Q: Which surface of the bacterial antitoxin HigA does this nanobody cover?

The target is MQMMAVHPGRILKRELTARSLSANQLALSLRLPSGRITDILNEKRGISPDTALRLARYFGNTARFWLDLQTAYELALAERENGARIAEEVKPSEAA

The starting binder is QVQLQESGGGLVQPGGSLRLSCAASGFDLDEHYMSWVRQAPGEGREWVSDILPEVGLTFYADSVKGRFTIARDNVKNTLYLLMDSLKSDDTAVYYCARSDGLRPYGNTSGYDHWGQGTQVTVSS

A: It covers two helical stretches and neighbouring loops. HigA presents a hydrophobic patch around Phe65, Trp66 and Leu69, bordered by charged Arg10, Arg14, Glu15 and Arg19 and by a loop from Gly60 to Thr62. Numbering is sequential along each chain, without an antibody scheme. All structures and binding changes here are computed, not measured.

Q: Taking the start as the template, the best design so far, which direction does binding move with Ile51Val, Pro53Lys and Tyr105His?

A: Downward, by prediction. In the template, Pro53 in CDR2 rests against target Arg14 and Tyr105 in CDR3 holds the Gly60 loop, while Ile51 makes no steady contact. The mutant has no reliable pose. Lysine might repel Arg14, but its effect is not isolated.

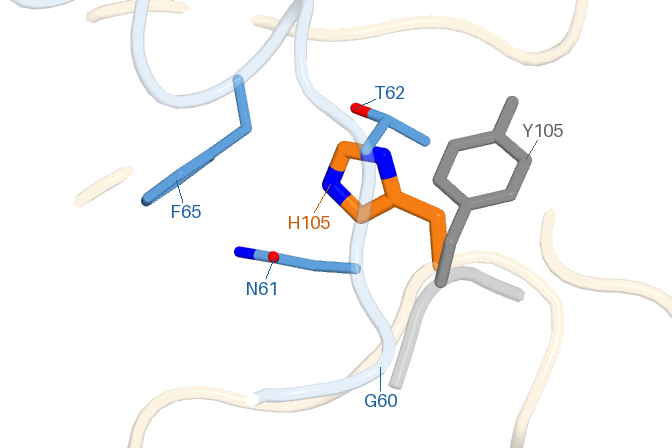
Tyr105His beside target Gly60, Asn61 and Thr62, with the old side chain gray, the new orange and target residues blue. Throughout, dashed lines are the polar contacts of just the one model drawn; a bond that most other predictions lack is treated as absent in the text.

Q: Would Leu102Tyr be a gain or a loss for binding?

A: A predicted loss. Leu102 in CDR3 nestles against target Glu15, Phe59, Phe65 and Trp66, and its backbone hydrogen-bonds to Glu15. The mutant cannot be placed confidently, suggesting tyrosine is too bulky or polar for this pocket.

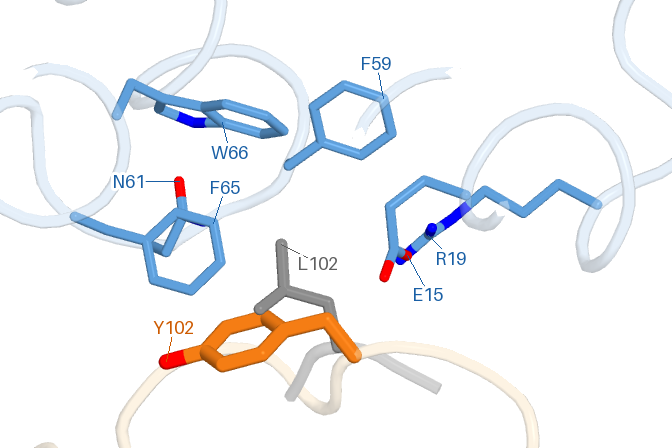
Leu102Tyr among target Glu15, Phe59, Phe65 and Trp66.

Q: Tell me plainly whether Leu52Thr, Gly101Ala and Leu102Ile help or harm binding.

A: Neither, really, as modelled, so the template stays. Thr52 in CDR2 still meets target Phe65, and Ala101, like glycine, only grazes Glu15. Ile102 trades target Phe59 for Asn61 and adds a backbone hydrogen bond to Arg19. Binder Tyr33 exchanges its hydrogen bond to Glu15 for contact with Phe65.

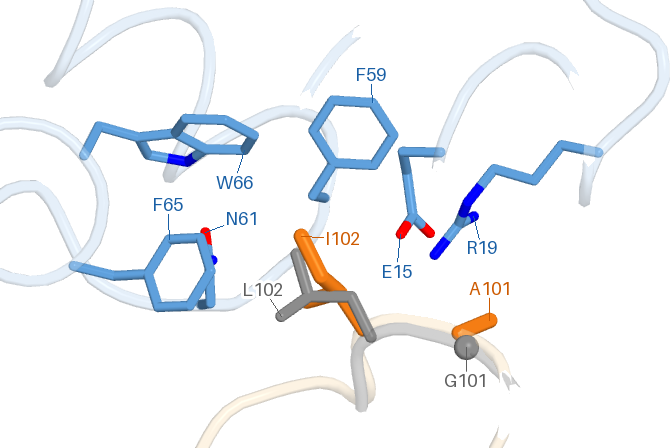
Leu102Ile and Gly101Ala near target Glu15, Arg19 and Phe65.

Q: Where does binding go with Val55Met, Leu57Tyr and Leu102Phe?

A: Downward, in the prediction. The template's Val55 touches target Val6, and Leu57 lies against target Met3, Leu69 and Ala72. All three replacements are larger, so crowding there or in the pocket is plausible, though no dependable pose shows it.

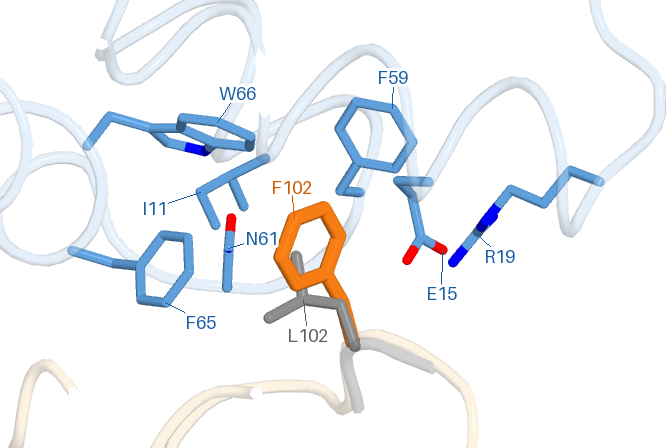
Leu102Phe among target Ile11, Phe59, Phe65 and Trp66.

Q: Is Gly101Arg a gain or a loss?

A: A predicted gain, and this mutant becomes the template. Glycine in CDR3 barely reaches target Glu15, whereas arginine hydrogen-bonds to the backbone of target Ala18. That bond apparently outweighs the like charge of target Arg19 nearby.

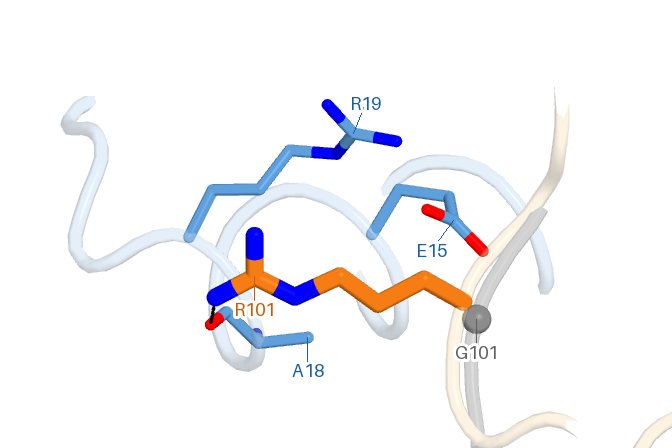
Gly101Arg beside target Glu15, Ala18 and Arg19.

Q: Does Leu102Ile alone help or harm?

A: Neither, by prediction, so leucine stays. Isoleucine again swaps target Phe59 for Asn61, and loses this template's backbone bond to Arg19. Binder Leu57 leaves Ala72, while Arg101 no longer sits close to Arg19. The pocket seems to accept either isomer.

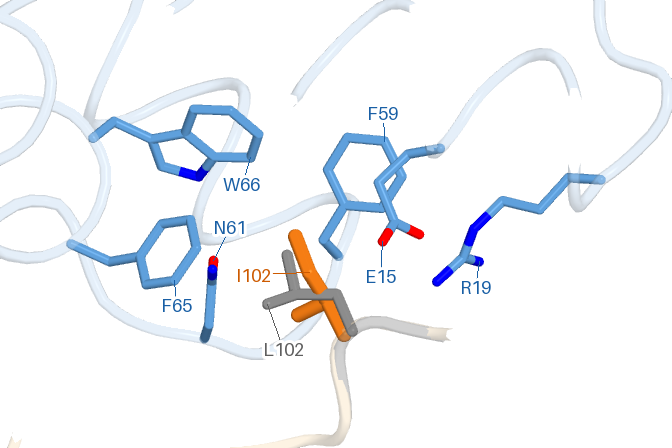
Leu102Ile among target Phe59, Asn61, Phe65 and Trp66.

Q: Which way does binding move with Glu31Leu, Leu52Tyr and Arg103Ser?

A: Sharply downward, as computed, with no trustworthy pose. In the template, Glu31 in CDR1 bonds through its backbone to target Arg14, and Arg103 merely brushes Asn61. Leu52 already touches target Phe65, so tyrosine may lack room.

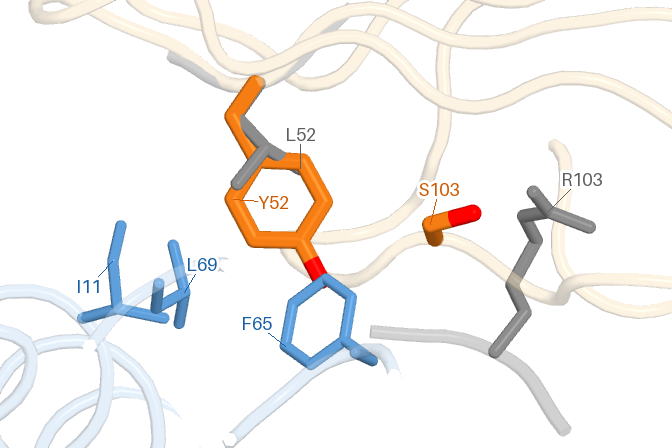
Leu52Tyr and Arg103Ser laid onto the template's pose, with target Ile11, Phe65 and Leu69.

Q: Would Gly56Met, Asp100Glu and Tyr105Gly be a gain or a loss?

A: A large predicted loss. Gly105 keeps the backbone bond with target Gly60 but loses the ring that lies on Thr62. Glu100, like aspartate, scarcely touches HigA. New contacts from Met56 to target Met1 and Arg101 to target Arg19 evidently do not compensate.

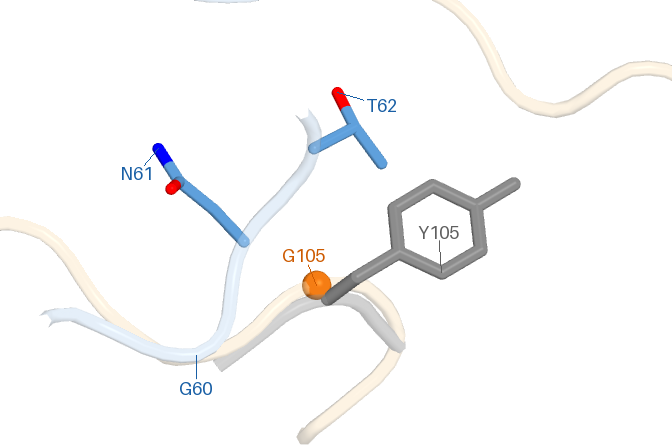
Tyr105Gly beside target Gly60, Asn61 and Thr62.

Q: Tell me whether Tyr105Gly by itself helps or harms.

A: It harms predicted binding, though less than the triple mutant. Packing against target Thr62 disappears, and the Gly60 bond fades to a light touch. Tyrosine probably both covers the loop and steadies a backbone that glycine leaves flexible.

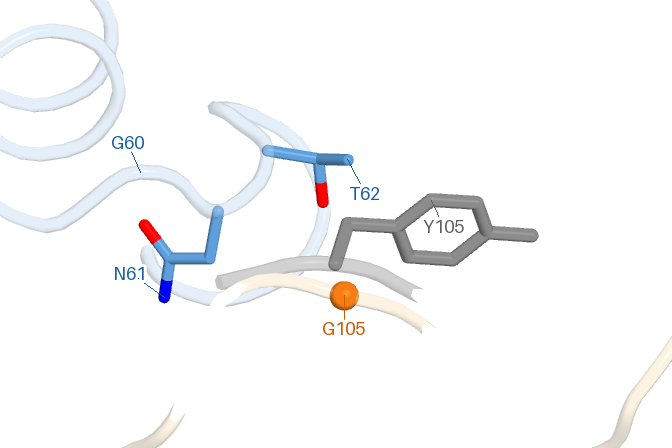
Tyr105Gly with target Gly60, Asn61 and Thr62.

Q: In which direction do Glu54Gln, Gly56Tyr and Thr58His take binding?

A: Downward, as modelled. Glu54's salt bridge with target Arg10 becomes a hydrogen bond, and binder Leu52 gains Leu69. Positions 56 and 58 make no steady contact before or after. Either the lost charge or an altered CDR2 shape could be responsible.

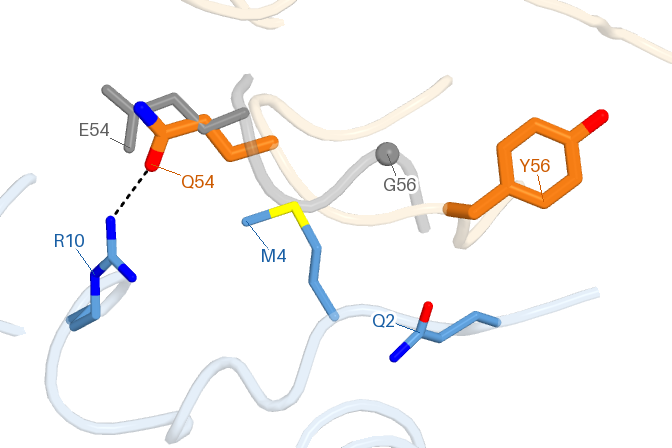
Glu54Gln and Gly56Tyr with target Gln2, Met4 and Arg10.

Q: Are Tyr33His, Leu52Trp and Leu102Lys a gain or a loss?

A: A heavy predicted loss, without a credible pose. Lysine would bring charge into the hydrophobic pocket, tryptophan could crowd target Phe65, and histidine may not preserve Tyr33's hydrogen bond to target Glu15.

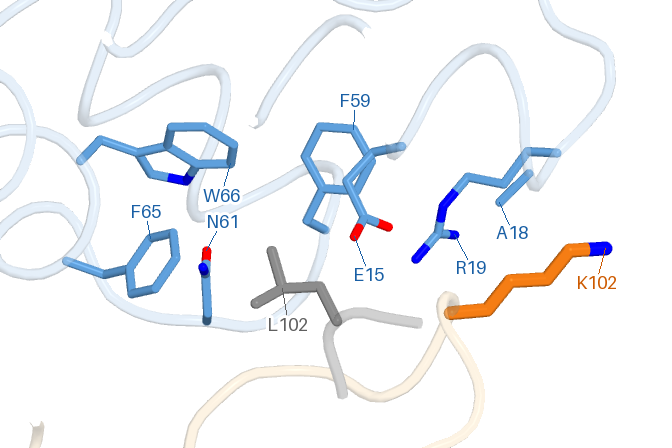
Leu102Lys laid onto the template's pose, near target Glu15, Phe65 and Trp66.

Q: Do Leu52Phe, Leu102Arg and Tyr105Asn help or harm?

A: They greatly harm expected binding. The old side chains cover target Phe65, the pocket and Thr62, and the new ones cannot be placed reliably. Burying arginine among aromatic rings is one likely cost.

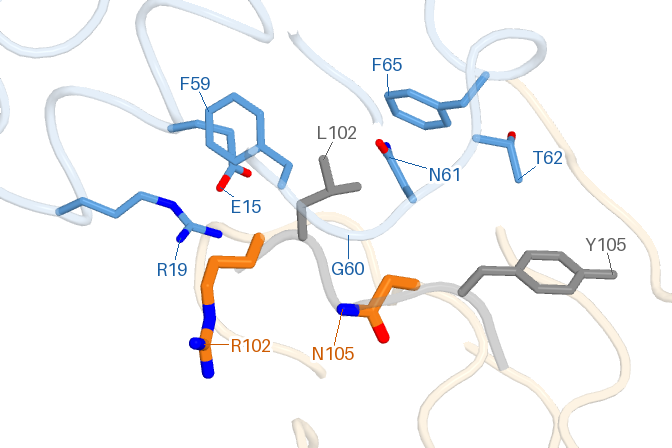
Leu102Arg and Tyr105Asn laid onto the template's pose, near target Gly60, Thr62 and Phe65.

Q: How does binding move with Leu102Ile, Arg103Leu and Pro104Val?

A: Far downward, by prediction. The contacts hardly explain it: Leu103 still skims target Asn61, Val104 still meets Gly60, and Ile102 behaves as it does alone. Perhaps CDR3 needs proline's rigidity or a polar residue at 103.

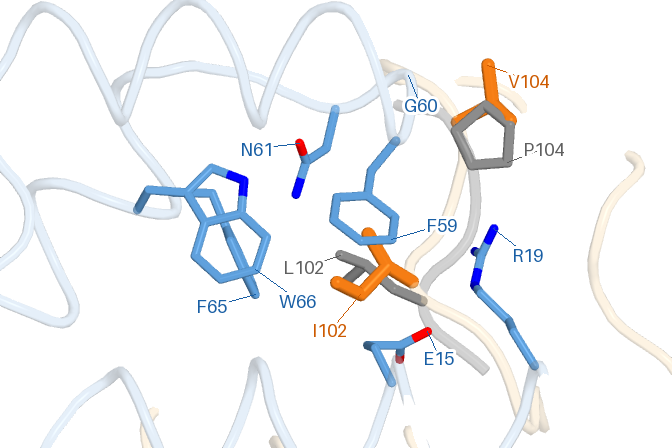
Leu102Ile and Pro104Val near target Gly60, Asn61 and Phe65.

Q: Would Tyr33Leu, Asp100Ser and Leu102Thr bring a gain or a loss?

A: A large computed loss, with the pose uncertain. Leucine cannot make Tyr33's hydrogen bond to target Glu15, and small, polar threonine probably underfills the pocket. Asp100 has only glancing contacts with target Arg14 and Ala18 to lose.

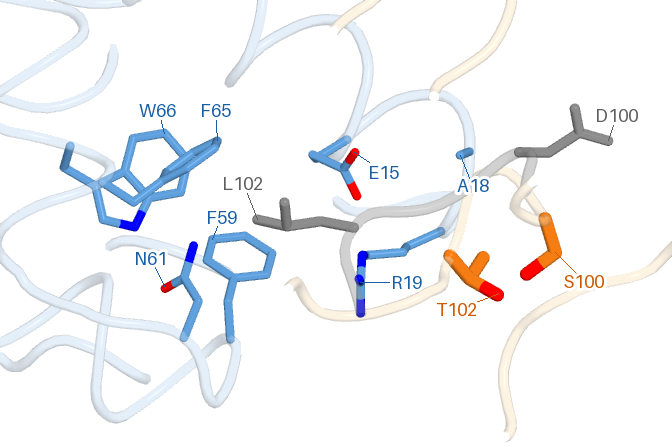
Leu102Thr and Asp100Ser laid onto the template's pose, near target Glu15, Ala18 and Phe65.

Q: Plainly, do Glu54Ile, Arg101Ile and Leu102Ile help or harm?

A: They help predicted binding, and all three enter the template. Ile54 replaces the salt bridge with packing against target Arg10 and Arg14, plausibly along their hydrocarbon stems. Ile101 gives up the Ala18 bond, while Ile102 keeps backbone bonds to Glu15 and Arg19. Binder Tyr33 gains Phe65, and Leu52 gains Leu69. Broader hydrophobic contact may explain the result, but no single substitution can claim it.

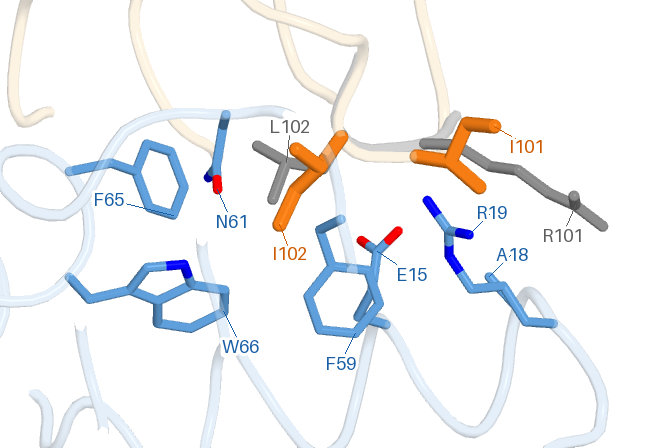
Leu102Ile and Arg101Ile near target Glu15, Ala18, Arg19 and Phe65.

Q: Which direction does binding take with His32Phe, Leu52Ile and Ile101Arg?

A: Upward, as modelled, making this the template. Arg101 regains the bond to target Ala18 and also leans against it. Ile52 retains Phe65 and Leu69, binder Val55 adds Ile11 and Leu69, and Phe32, like histidine, hardly touches Arg14. Arginine's earlier benefit suggests it contributes here too.

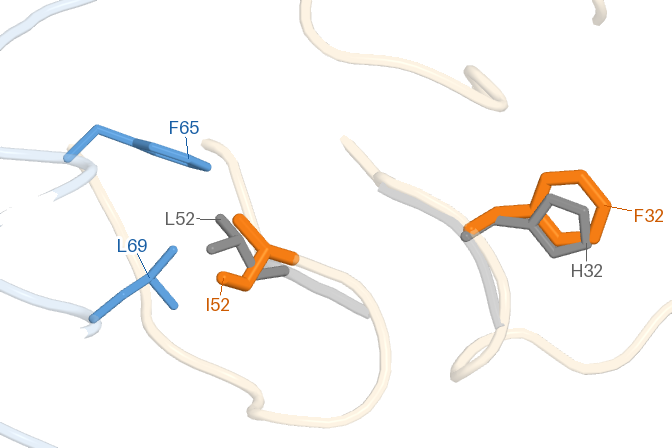
Leu52Ile and His32Phe with target Phe65 and Leu69.

Q: Is combining Tyr33Phe, Arg101Gly and Tyr105Pro a gain or a loss?

A: A steep predicted loss. Gly101 drops the bond to target Ala18. Pro105, lacking an amide hydrogen, loses the Gly60 bond and meets Asn61 instead of Thr62. Binder Ile54 leaves Arg14 and Ile102 loses its Arg19 bond, although Phe33 keeps Phe65.

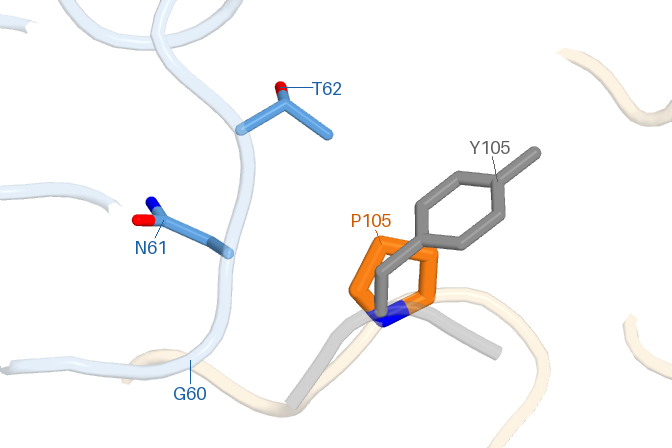
Tyr105Pro beside target Gly60, Asn61 and Thr62.

Q: Tell me whether Glu31Asp, Arg101Lys and Ile102Tyr help or harm.

A: They severely harm predicted binding, leaving no convincing pose. Shorter side chains might miss Glu31's salt bridge with target Arg14, present in this template, and Arg101's bond to Ala18. Tyr102 is the likeliest cause, since it is also unfavorable alone.

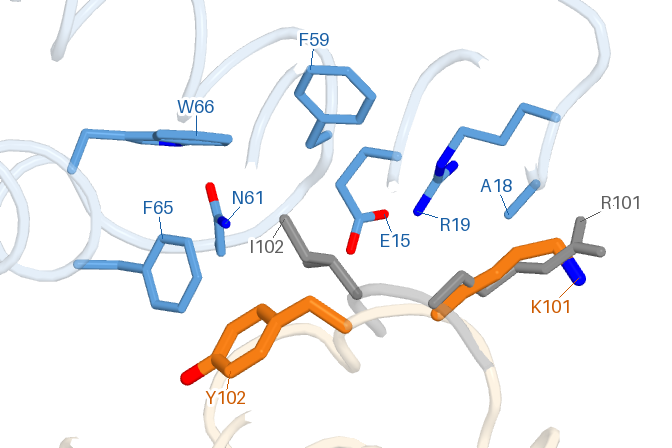
Ile102Tyr and Arg101Lys near target Ala18, Phe65 and Trp66.

Q: Where does binding move with Glu31Ser, Phe59Ser and Ile102Asn?

A: Far downward, as computed, and the placement is unreliable. The serines remove the charge that pairs with target Arg14 and the binder's Phe59 ring, which covers target Phe65 and Asp68. Polar asparagine probably suits the pocket poorly.

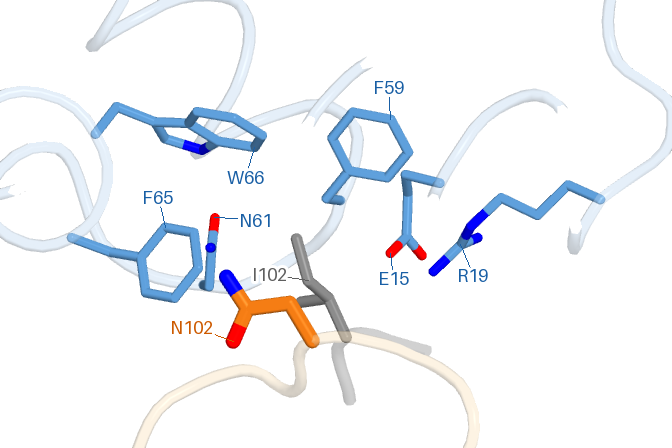
Ile102Asn laid onto the template's pose, near target Glu15, Phe65 and Trp66.

Q: Which design ranks highest overall?

A: The template carrying His32Phe, Leu52Ile, Glu54Ile, Gly101Arg and Leu102Ile. Its predicted binding is far better than the start's, with moderate confidence in the interface.

Its sequence is QVQLQESGGGLVQPGGSLRLSCAASGFDLDEFYMSWVRQAPGEGREWVSDIIPIVGLTFYADSVKGRFTIARDNVKNTLYLLMDSLKSDDTAVYYCARSDRIRPYGNTSGYDHWGQGTQVTVSS

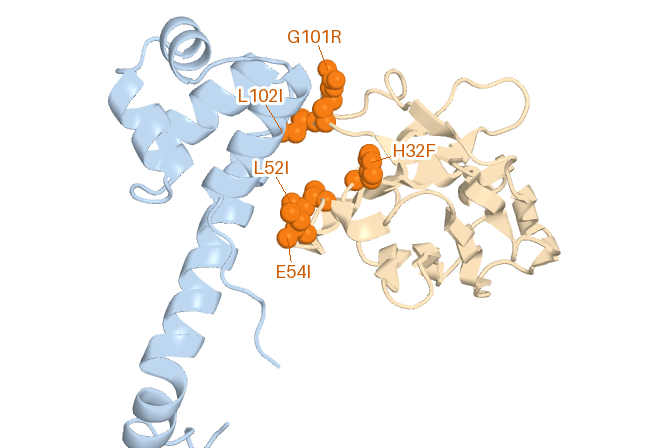
The whole final complex, with HigA pale blue, the binder pale orange and side chains that differ from the start as orange spheres.

Q: What does HigA want from a binder?

A: The predictions favor leucine or isoleucine at binder position 102, against target Phe65 and Trp66, with its backbone bonded to Glu15 and Arg19. Nearby, they favor Arg101 reaching target Ala18, and Pro104 and Tyr105 holding the Gly60 loop.

Across CDR2 they favor aliphatic side chains at 52, 54, 55 and 57, though that evidence comes from combined substitutions. Binder Tyr33 and Phe59 add aromatic cover over target Phe65, and Glu31 pairs with Arg14. The predictions disfavor mutants with aromatic, charged or polar residues at 102, aromatic rings at 52, or replacements for Tyr105.